A protein surface that mixes lysines and glutamates with exposed leucines and phenylalanines poses an awkward problem: a binder must cover the greasy patches without leaving the charges beside them unsatisfied. Such was the site on this target, a winged helix-turn-helix domain-containing protein from Bacteroidota, and the binder was an antibody Fv. The structures and binding effects described here, however plausible, were computed and not measured.

Target sequence: MKDEIGINAGLIWQHINLKGECSLKTLKKELKLNDAKTNLALGWLTREGKIGSFEKEGEQIYFLIF

Starting antibody: VH: EVQLQQSGAELVRPGASVKLSCTASGFTIINYAMHWVKQRPEQGLEWIGRIFPRTGRTRYAPKFQDKATITADTSSNTAYLQLSSLTSEDTAVYYCTRLHVGSDDEEDYWGQGTTLTVSS VL: DIQMTQTTSSLSASLGDRVTISCRASQDINNYLNWYQQKPDGTVKLLIYYADSLESGVPSRFSGSGSGTDYSLTISNLEQEDIATYFCQQLNNLPFTFGGGTKLEIK

Co-folded model of the target and the binder:
Amino acid sequence: MKDEIGINAGLIWQHINLKGECSLKTLKKELKLNDAKTNLALGWLTREGKIGSFEKEGEQIYFLIF
Amino acid sequence: EVQLQQSGAELVRPGASVKLSCTASGFTIINYAMHWVKQRPEQGLEWIGRIFPRTGRTRYAPKFQDKATITADTSSNTAYLQLSSLTSEDTAVYYCTRLHVGSDDEEDYWGQGTTLTVSS
Amino acid sequence: DIQMTQTTSSLSASLGDRVTISCRASQDINNYLNWYQQKPDGTVKLLIYYADSLESGVPSRFSGSGSGTDYSLTISNLEQEDIATYFCQQLNNLPFTFGGGTKLEIK
Repeated sequence: MKDEIGINAGLIWQHINLKGECSLKTLKKELKLNDAKTNLALGWLTREGKIGSFEKEGEQIYFLIF
Repeated sequence: EVQLQQSGAELVRPGASVKLSCTASGFTIINYAMHWVKQRPEQGLEWIGRIFPRTGRTRYAPKFQDKATITADTSSNTAYLQLSSLTSEDTAVYYCTRLHVGSDDEEDYWGQGTTLTVSS
Repeated sequence: DIQMTQTTSSLSASLGDRVTISCRASQDINNYLNWYQQKPDGTVKLLIYYADSLESGVPSRFSGSGSGTDYSLTISNLEQEDIATYFCQQLNNLPFTFGGGTKLEIK
């Protein structure tokens, strides 16, 4: 569980770093992760202060904080 | 009706610098990565780099790391490409683009291109 | 850097023909591949994204296929307006490199 969350957080961080800011829906689709895994990994990154978010057209969009 | 309007053609001397602009209408650049692409007839298309205007973060192809500087001004909805220490190899058409970088159905857009000629 | 290879630099075909343009990556790009059309006037248009997804407004005679390192653009029922140069681009890893292009001419 903990190891998986960290791995998925790394995948999400790398995806946004390479492809740009994106929604939960896009992260799930492109990384082939379900809701639970994606949200746990986003929570991990948020707790570490590595991502922020904003709302665009009713969706949360995630971007990197450096 | 999204449009990327690029600045006009430039004729410059070797060793100089130039700053090209790309103004967006129909969307705000703060919400999108803005990319620059170089095209020479014999070399094809080369990705130069991109900026995320919300954060100011840039990424460059290694060969352009010391040549190009990409900036953005969200208040004027404009992205910029600055090229330094110009040589004849910098003679090209330069495109700005809101590049499609994923599997989602967001549209891409390309500016009309700016011709840069570096001549003695 | 990921090298993108379009082995055919120039292709000549007749109206109504079916043509296939190939693009090979030096490593797996996980379907992060776009196809572009550049008209003689310099106008660039996205045709296909994510290997096989048709961009809105693009005629259905265009299609993409492939996976891993090998990708193809197919144009069915060639029309005069299809005179252009076609480029692939990988978007899996930075820098987002392009293939060398395939110039299509109608004979």

The prefixes H: and L: mark the antibody's heavy and light chains, each numbered sequentially; unprefixed residues belong to the target. Each trial was made on the template, the best design up to that point.

Trial 1 combined H:Asn31Ile and L:Tyr32Thr. The asparagine had rested against Lys56, while the tyrosine had lain along Lys19 and hydrogen-bonded to Glu30. The pair gave a worse predicted binder. No reliable pose emerged; threonine may have been too short to do the tyrosine's work, though either swap could have been responsible.

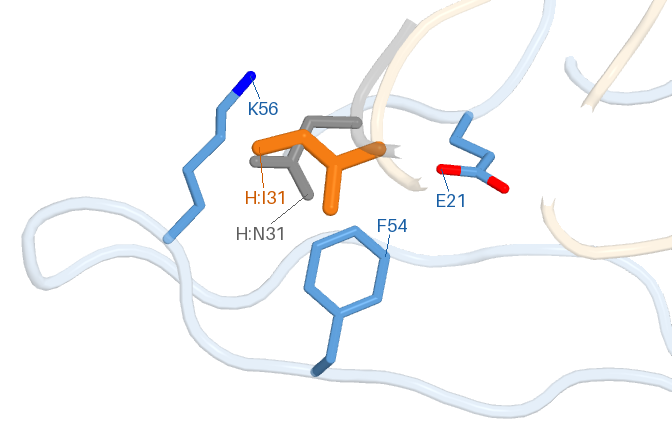
H:Asn31Ile near Glu21, Phe54 and Lys56, with the old side chain gray, the new one orange and target residues blue. Dashes in these pictures mark polar contacts in a single prediction; some don't hold up in repeat predictions, and the text doesn't count them.

Trial 2 made four swaps: H:Phe52Asn, H:Arg57Asn, H:Val101Phe and L:Tyr32Gly. The first two positions had touched Gly20 and Phe66 respectively, and the other two Lys19. Together the swaps greatly weakened predicted binding. The complex could not be modelled with confidence, perhaps because three large side chains shrank while a bulky ring arrived beside Lys19.

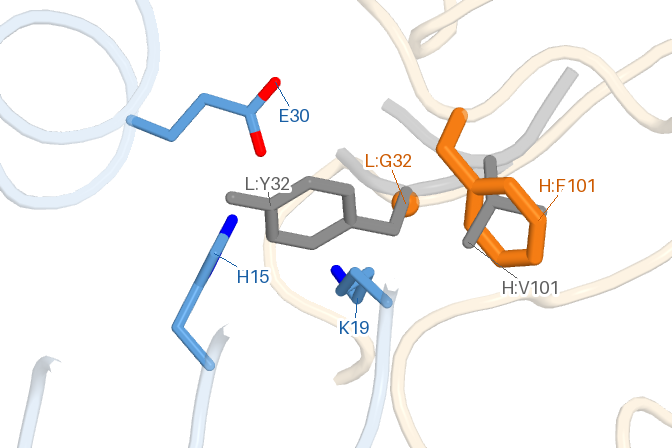
H:Val101Phe and L:Tyr32Gly, laid onto the template's pose, with His15, Lys19 and Glu30.

Trial 3 paired H:Ser103Glu with L:Asn93Arg. The serine had hydrogen-bonded to Lys29 and Glu30 through its backbone and to Glu30 through its hydroxyl; the asparagine had only grazed Leu18. This variant was predicted to stick worse than the template. Its pose was uncertain, but replacing a hydrogen-bond donor with an acid beside Glu30 was a plausible cost.

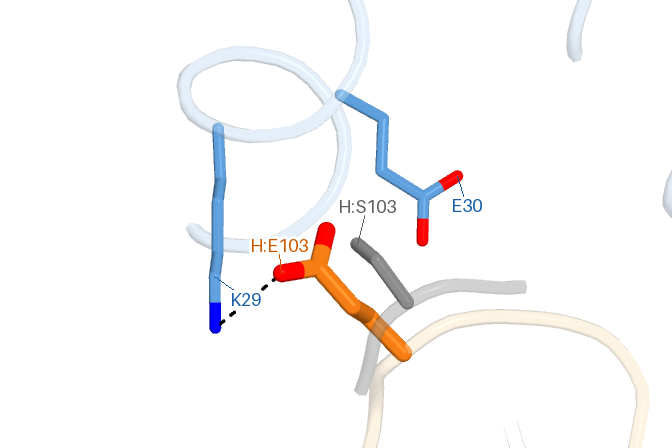
H:Ser103Glu beside Lys29 and Glu30.

Trial 4 introduced L:Leu94Pro, at a CDR-L3 position that packed against Leu18. As a result, predicted affinity was neither gained nor lost. Proline kept the contact, suggesting that a compact nonpolar side chain sufficed. The template stayed unchanged.

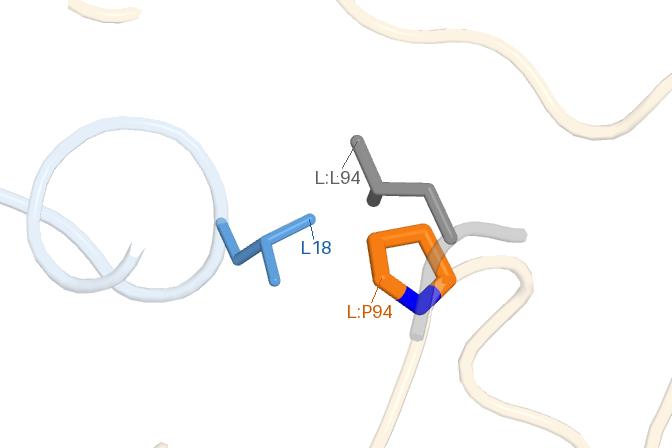
L:Leu94Pro beside Leu18.

Trial 5 joined H:Arg54Val to H:Ser103Asn. The arginine had formed a salt bridge with Glu21 and lain against Phe54 and Phe63, and the serine had held the helix at Lys29 and Glu30. Computed affinity fell far below the template's. No dependable pose remained. Valine lacks arginine's reach and asparagine is bulkier than serine, so both contact sites may have suffered.

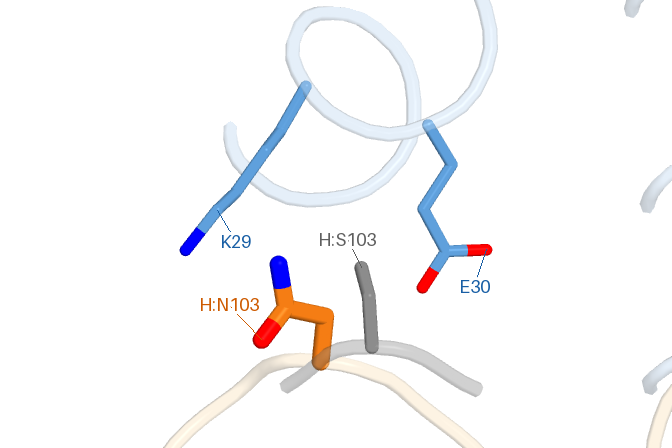
H:Ser103Asn beside Lys29 and Glu30.

Trial 6 tested L:Phe96Leu, replacing a CDR-L3 ring that touched Leu18. Here the swap sharply lowered predicted binding, and the model found no convincing pose. Since leucine is also hydrophobic, the ring's size or shape probably mattered, whether against Leu18 or in supporting the neighbouring loops.

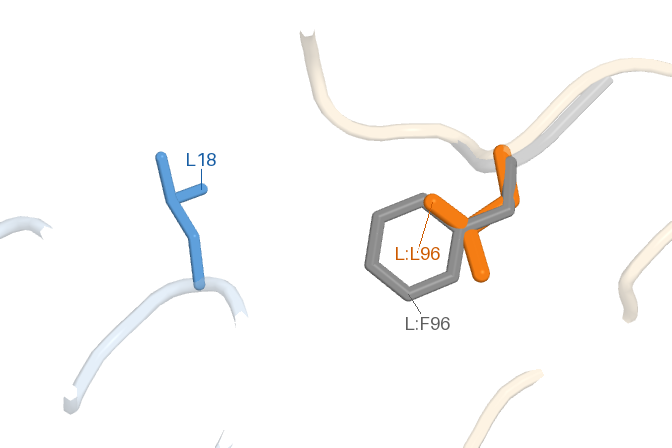
L:Phe96Leu, laid onto the template's pose, with Leu18.

Trial 7 combined H:Tyr32Leu, H:Ala33Pro, H:Ser103Gly and H:Glu106Asp. The tyrosine had brushed Lys56, the alanine had no steady partner, the serine had gripped Lys29 and Glu30, and the glutamate had paired with Lys56. The result was a much worse predicted binder, with no trustworthy pose. Glycine removed a bonding hydroxyl and proline may have distorted CDR-H1, but the effects could not be separated.

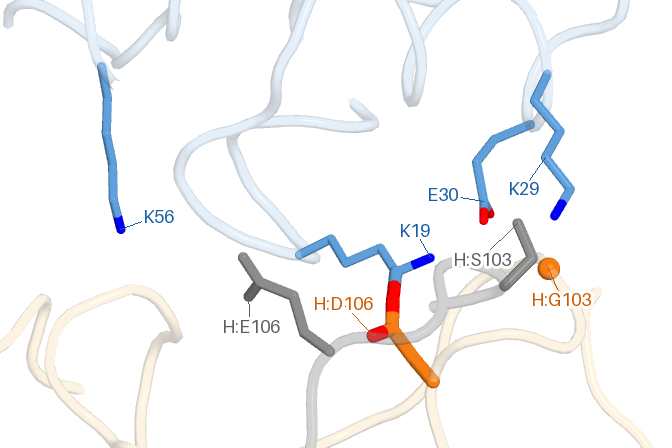
H:Ser103Gly and H:Glu106Asp with Lys19, Lys29, Glu30 and Lys56.

Trial 8 paired H:Glu106Ser, at the salt bridge to Lys56, with L:Leu91Ala, whose backbone hydrogen-bonded to Lys19. These swaps improved predicted binding and entered the template. The serine made no steady contact, while the alanine kept the backbone bond. CDR-H1 gained contacts with Glu21, Phe54 and Lys56, although H:Arg54 lost its salt bridge. Trimming the side chains may have let the antibody settle differently; neither swap was tested alone.

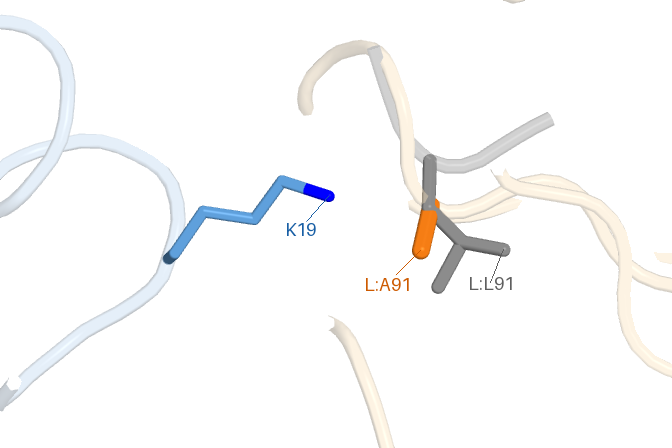
L:Leu91Ala beside Lys19.

Trial 9 introduced H:Asn31Phe, where the asparagine now touched Phe54 and Lys56. The binder bearing it was expected to hold less well than the template. The ring reached the same two residues, but H:Tyr32 lost Lys56 and H:Ala33 lost its backbone bond to Glu21. Extra bulk apparently displaced the loop.

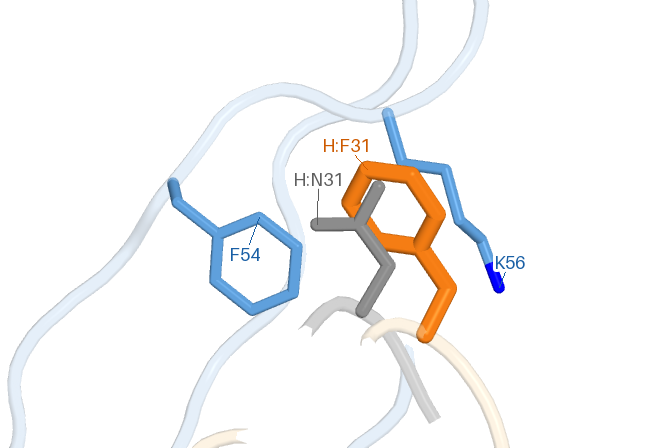
H:Asn31Phe beside Phe54 and Lys56.

Trial 10 made H:Asp104Glu, lengthening a CDR-H3 acid that lay at the fringe of Thr26 and Glu30. Predicted affinity was essentially unaltered, and the swap was not kept. The glutamate touched Thr26 and formed salt bridges with Lys25 and Lys29. Exposed ion pairs often barely repay the cost of shedding water, which may explain the result.

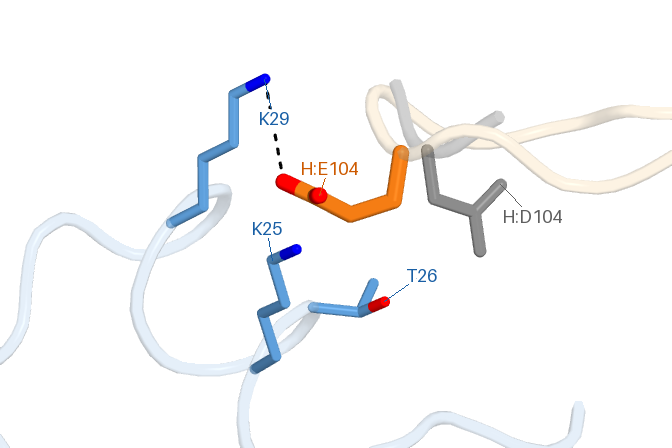
H:Asp104Glu with Lys25, Thr26 and Lys29.

Trial 11 placed H:Gly102Asp in the same loop, where glycine had scarcely reached Lys19 and Glu30. Modelled affinity increased, and this variant became the template. The aspartate packed against Thr26 but also sat near the like charge of Glu30, so the contacts did not clearly explain the gain.

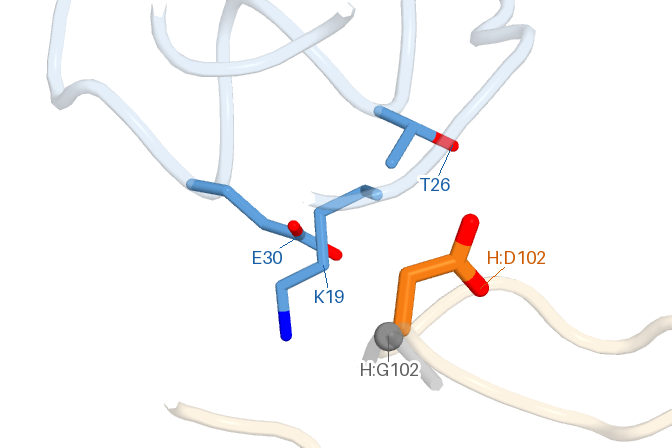
H:Gly102Asp with Lys19, Thr26 and Glu30.

Trial 12 tested H:Arg57Met. This CDR-H2 arginine had hydrogen-bonded to Asn17 and lain against Leu64 and Phe66. Here the swap kept predicted binding steady and was not adopted. Methionine retained only the Leu64 contact, suggesting that the arginine's charge and hydrogen bond had contributed little on balance.

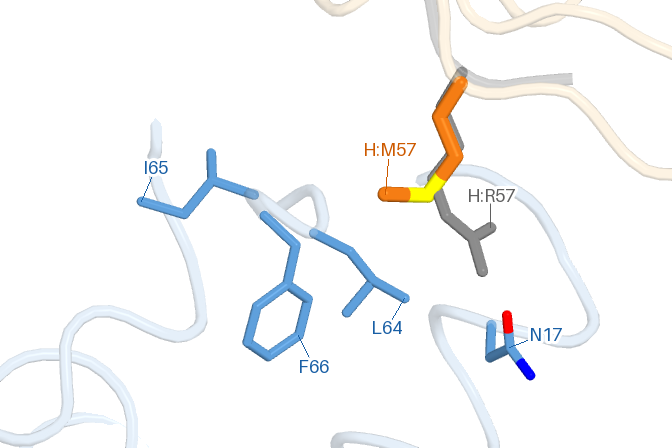
H:Arg57Met with Asn17, Leu64, Ile65 and Phe66.

Trial 13 replaced the same arginine through H:Arg57Tyr. This gave a better predicted binder, which was carried forward. Tyrosine gave up Leu64 but kept contact with Phe66 and a hydrogen bond to Asn17. A rigid ring probably suited Phe66 better than the flexible chains of arginine or methionine.

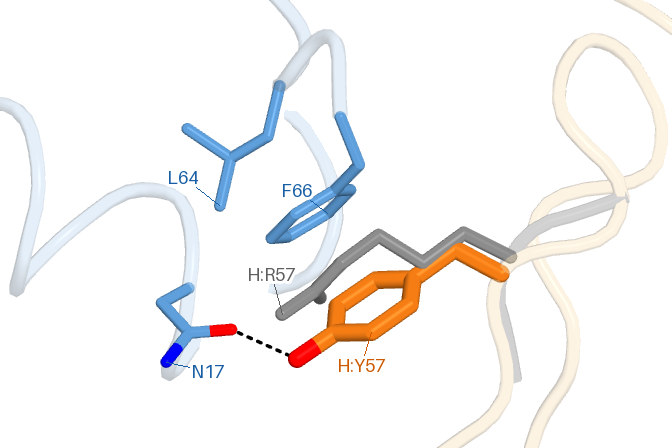
H:Arg57Tyr with Asn17, Leu64 and Phe66.

Trial 14 combined H:Arg50His, H:Tyr57Ser, H:Arg59Lys and L:Asn93Asp. H:Arg50 had hydrogen-bonded to the backbone of Asn17 and Leu18, H:Tyr57 had met Asn17 and Phe66, H:Arg59 had bonded to both backbone and side chain of Asn17, and L:Asn93 had skimmed Leu18. The set severely weakened predicted binding. Histidine lost both backbone bonds, serine lost Asn17, and lysine kept only the side-chain bond; the aspartate remained peripheral. Dismantling this network was the likely cause.

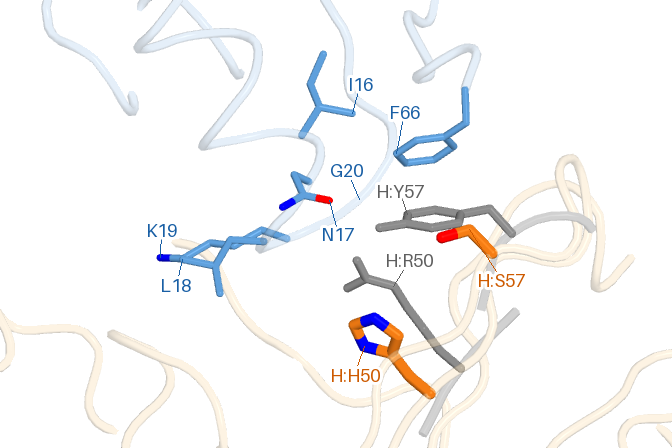
H:Arg50His and H:Tyr57Ser with the Ile16 to Gly20 segment and Phe66.

Trial 15 brought together H:Ala33Val, H:Phe52His, H:Asp102Gly and H:Ser106Asp. The alanine had lightly touched Glu21, the phenylalanine had covered Glu21, Phe54 and Phe63, the aspartate had met Thr26 near Glu30, and the serine had lacked a stable partner. The variant was predicted to bind better than the template and replaced it. Valine packed against Gly20 and Glu21, and histidine hydrogen-bonded to Glu21 while still touching Phe63. Glycine removed a charge near Glu30, and the new aspartate restored a salt bridge to Lys56, albeit close to Glu57. Better polar matching was a reasonable explanation, but no single swap could take the credit.

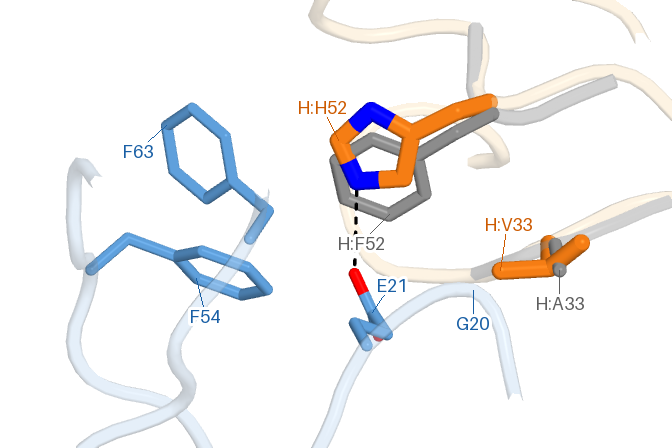
H:Phe52His and H:Ala33Val with Gly20, Glu21, Phe54 and Phe63.

Trial 16 paired L:Ala91Lys with L:Asn92Phe. The alanine's backbone had bonded to Lys19, and the asparagine had hardly touched Leu18. As a result of the pair, much predicted affinity was lost. The bond to Lys19 vanished, as did the H:Asp106 salt bridge, and the phenylalanine gained no firm contact. A long cation beside Lys19 was probably unwelcome.

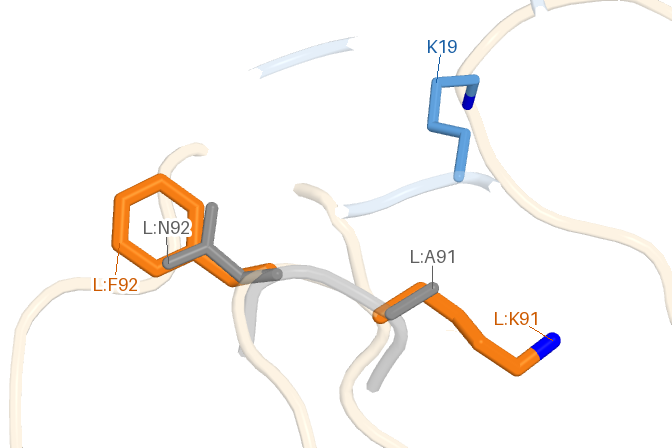
L:Ala91Lys and L:Asn92Phe near Lys19.

The best design was therefore that of trial 15, with a confidently modelled interface and far better predicted binding than the start. It differed from the start by H:Ala33Val, H:Phe52His, H:Arg57Tyr, H:Glu106Asp and L:Leu91Ala.

Final antibody: VH: EVQLQQSGAELVRPGASVKLSCTASGFTIINYVMHWVKQRPEQGLEWIGRIHPRTGYTRYAPKFQDKATITADTSSNTAYLQLSSLTSEDTAVYYCTRLHVGSDDDEDYWGQGTTLTVSS VL: DIQMTQTTSSLSASLGDRVTISCRASQDINNYLNWYQQKPDGTVKLLIYYADSLESGVPSRFSGSGSGTDYSLTISNLEQEDIATYFCQQANNLPFTFGGGTKLEIK

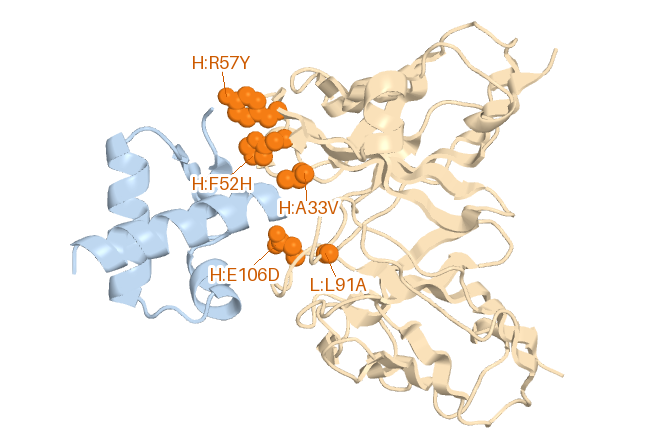
The final complex, with the target pale blue, the antibody pale orange and the side chains that differ from the start as orange spheres.

The predictions favored a binder built around the target's Asn17 to Glu21 segment. Long hydrogen-bond donors, the arginines at H:50 and H:59, held its backbone; valine at H:33 and histidine at H:52 met Glu21; and a small residue at L:91 kept a backbone bond to Lys19. On the flanks, H:Ser103 and L:Tyr32 offered hydroxyls to Glu30, H:Arg54 lay across Phe54 and Phe63, and tyrosine at H:57 suited Phe66. Near Leu18, L:94 accepted leucine or proline, whereas L:96 preferred its aromatic ring.

The predictions argued against large hydrophobic groups at H:31 and against shrinking L:96. Less certainly, since these swaps came in groups, they disfavored a positive charge at L:91, shorter residues in place of the arginines at H:50, H:54 and H:59, and replacing H:Ser103 or L:Tyr32. Extra salt bridges at the rim brought no dependable predicted gain.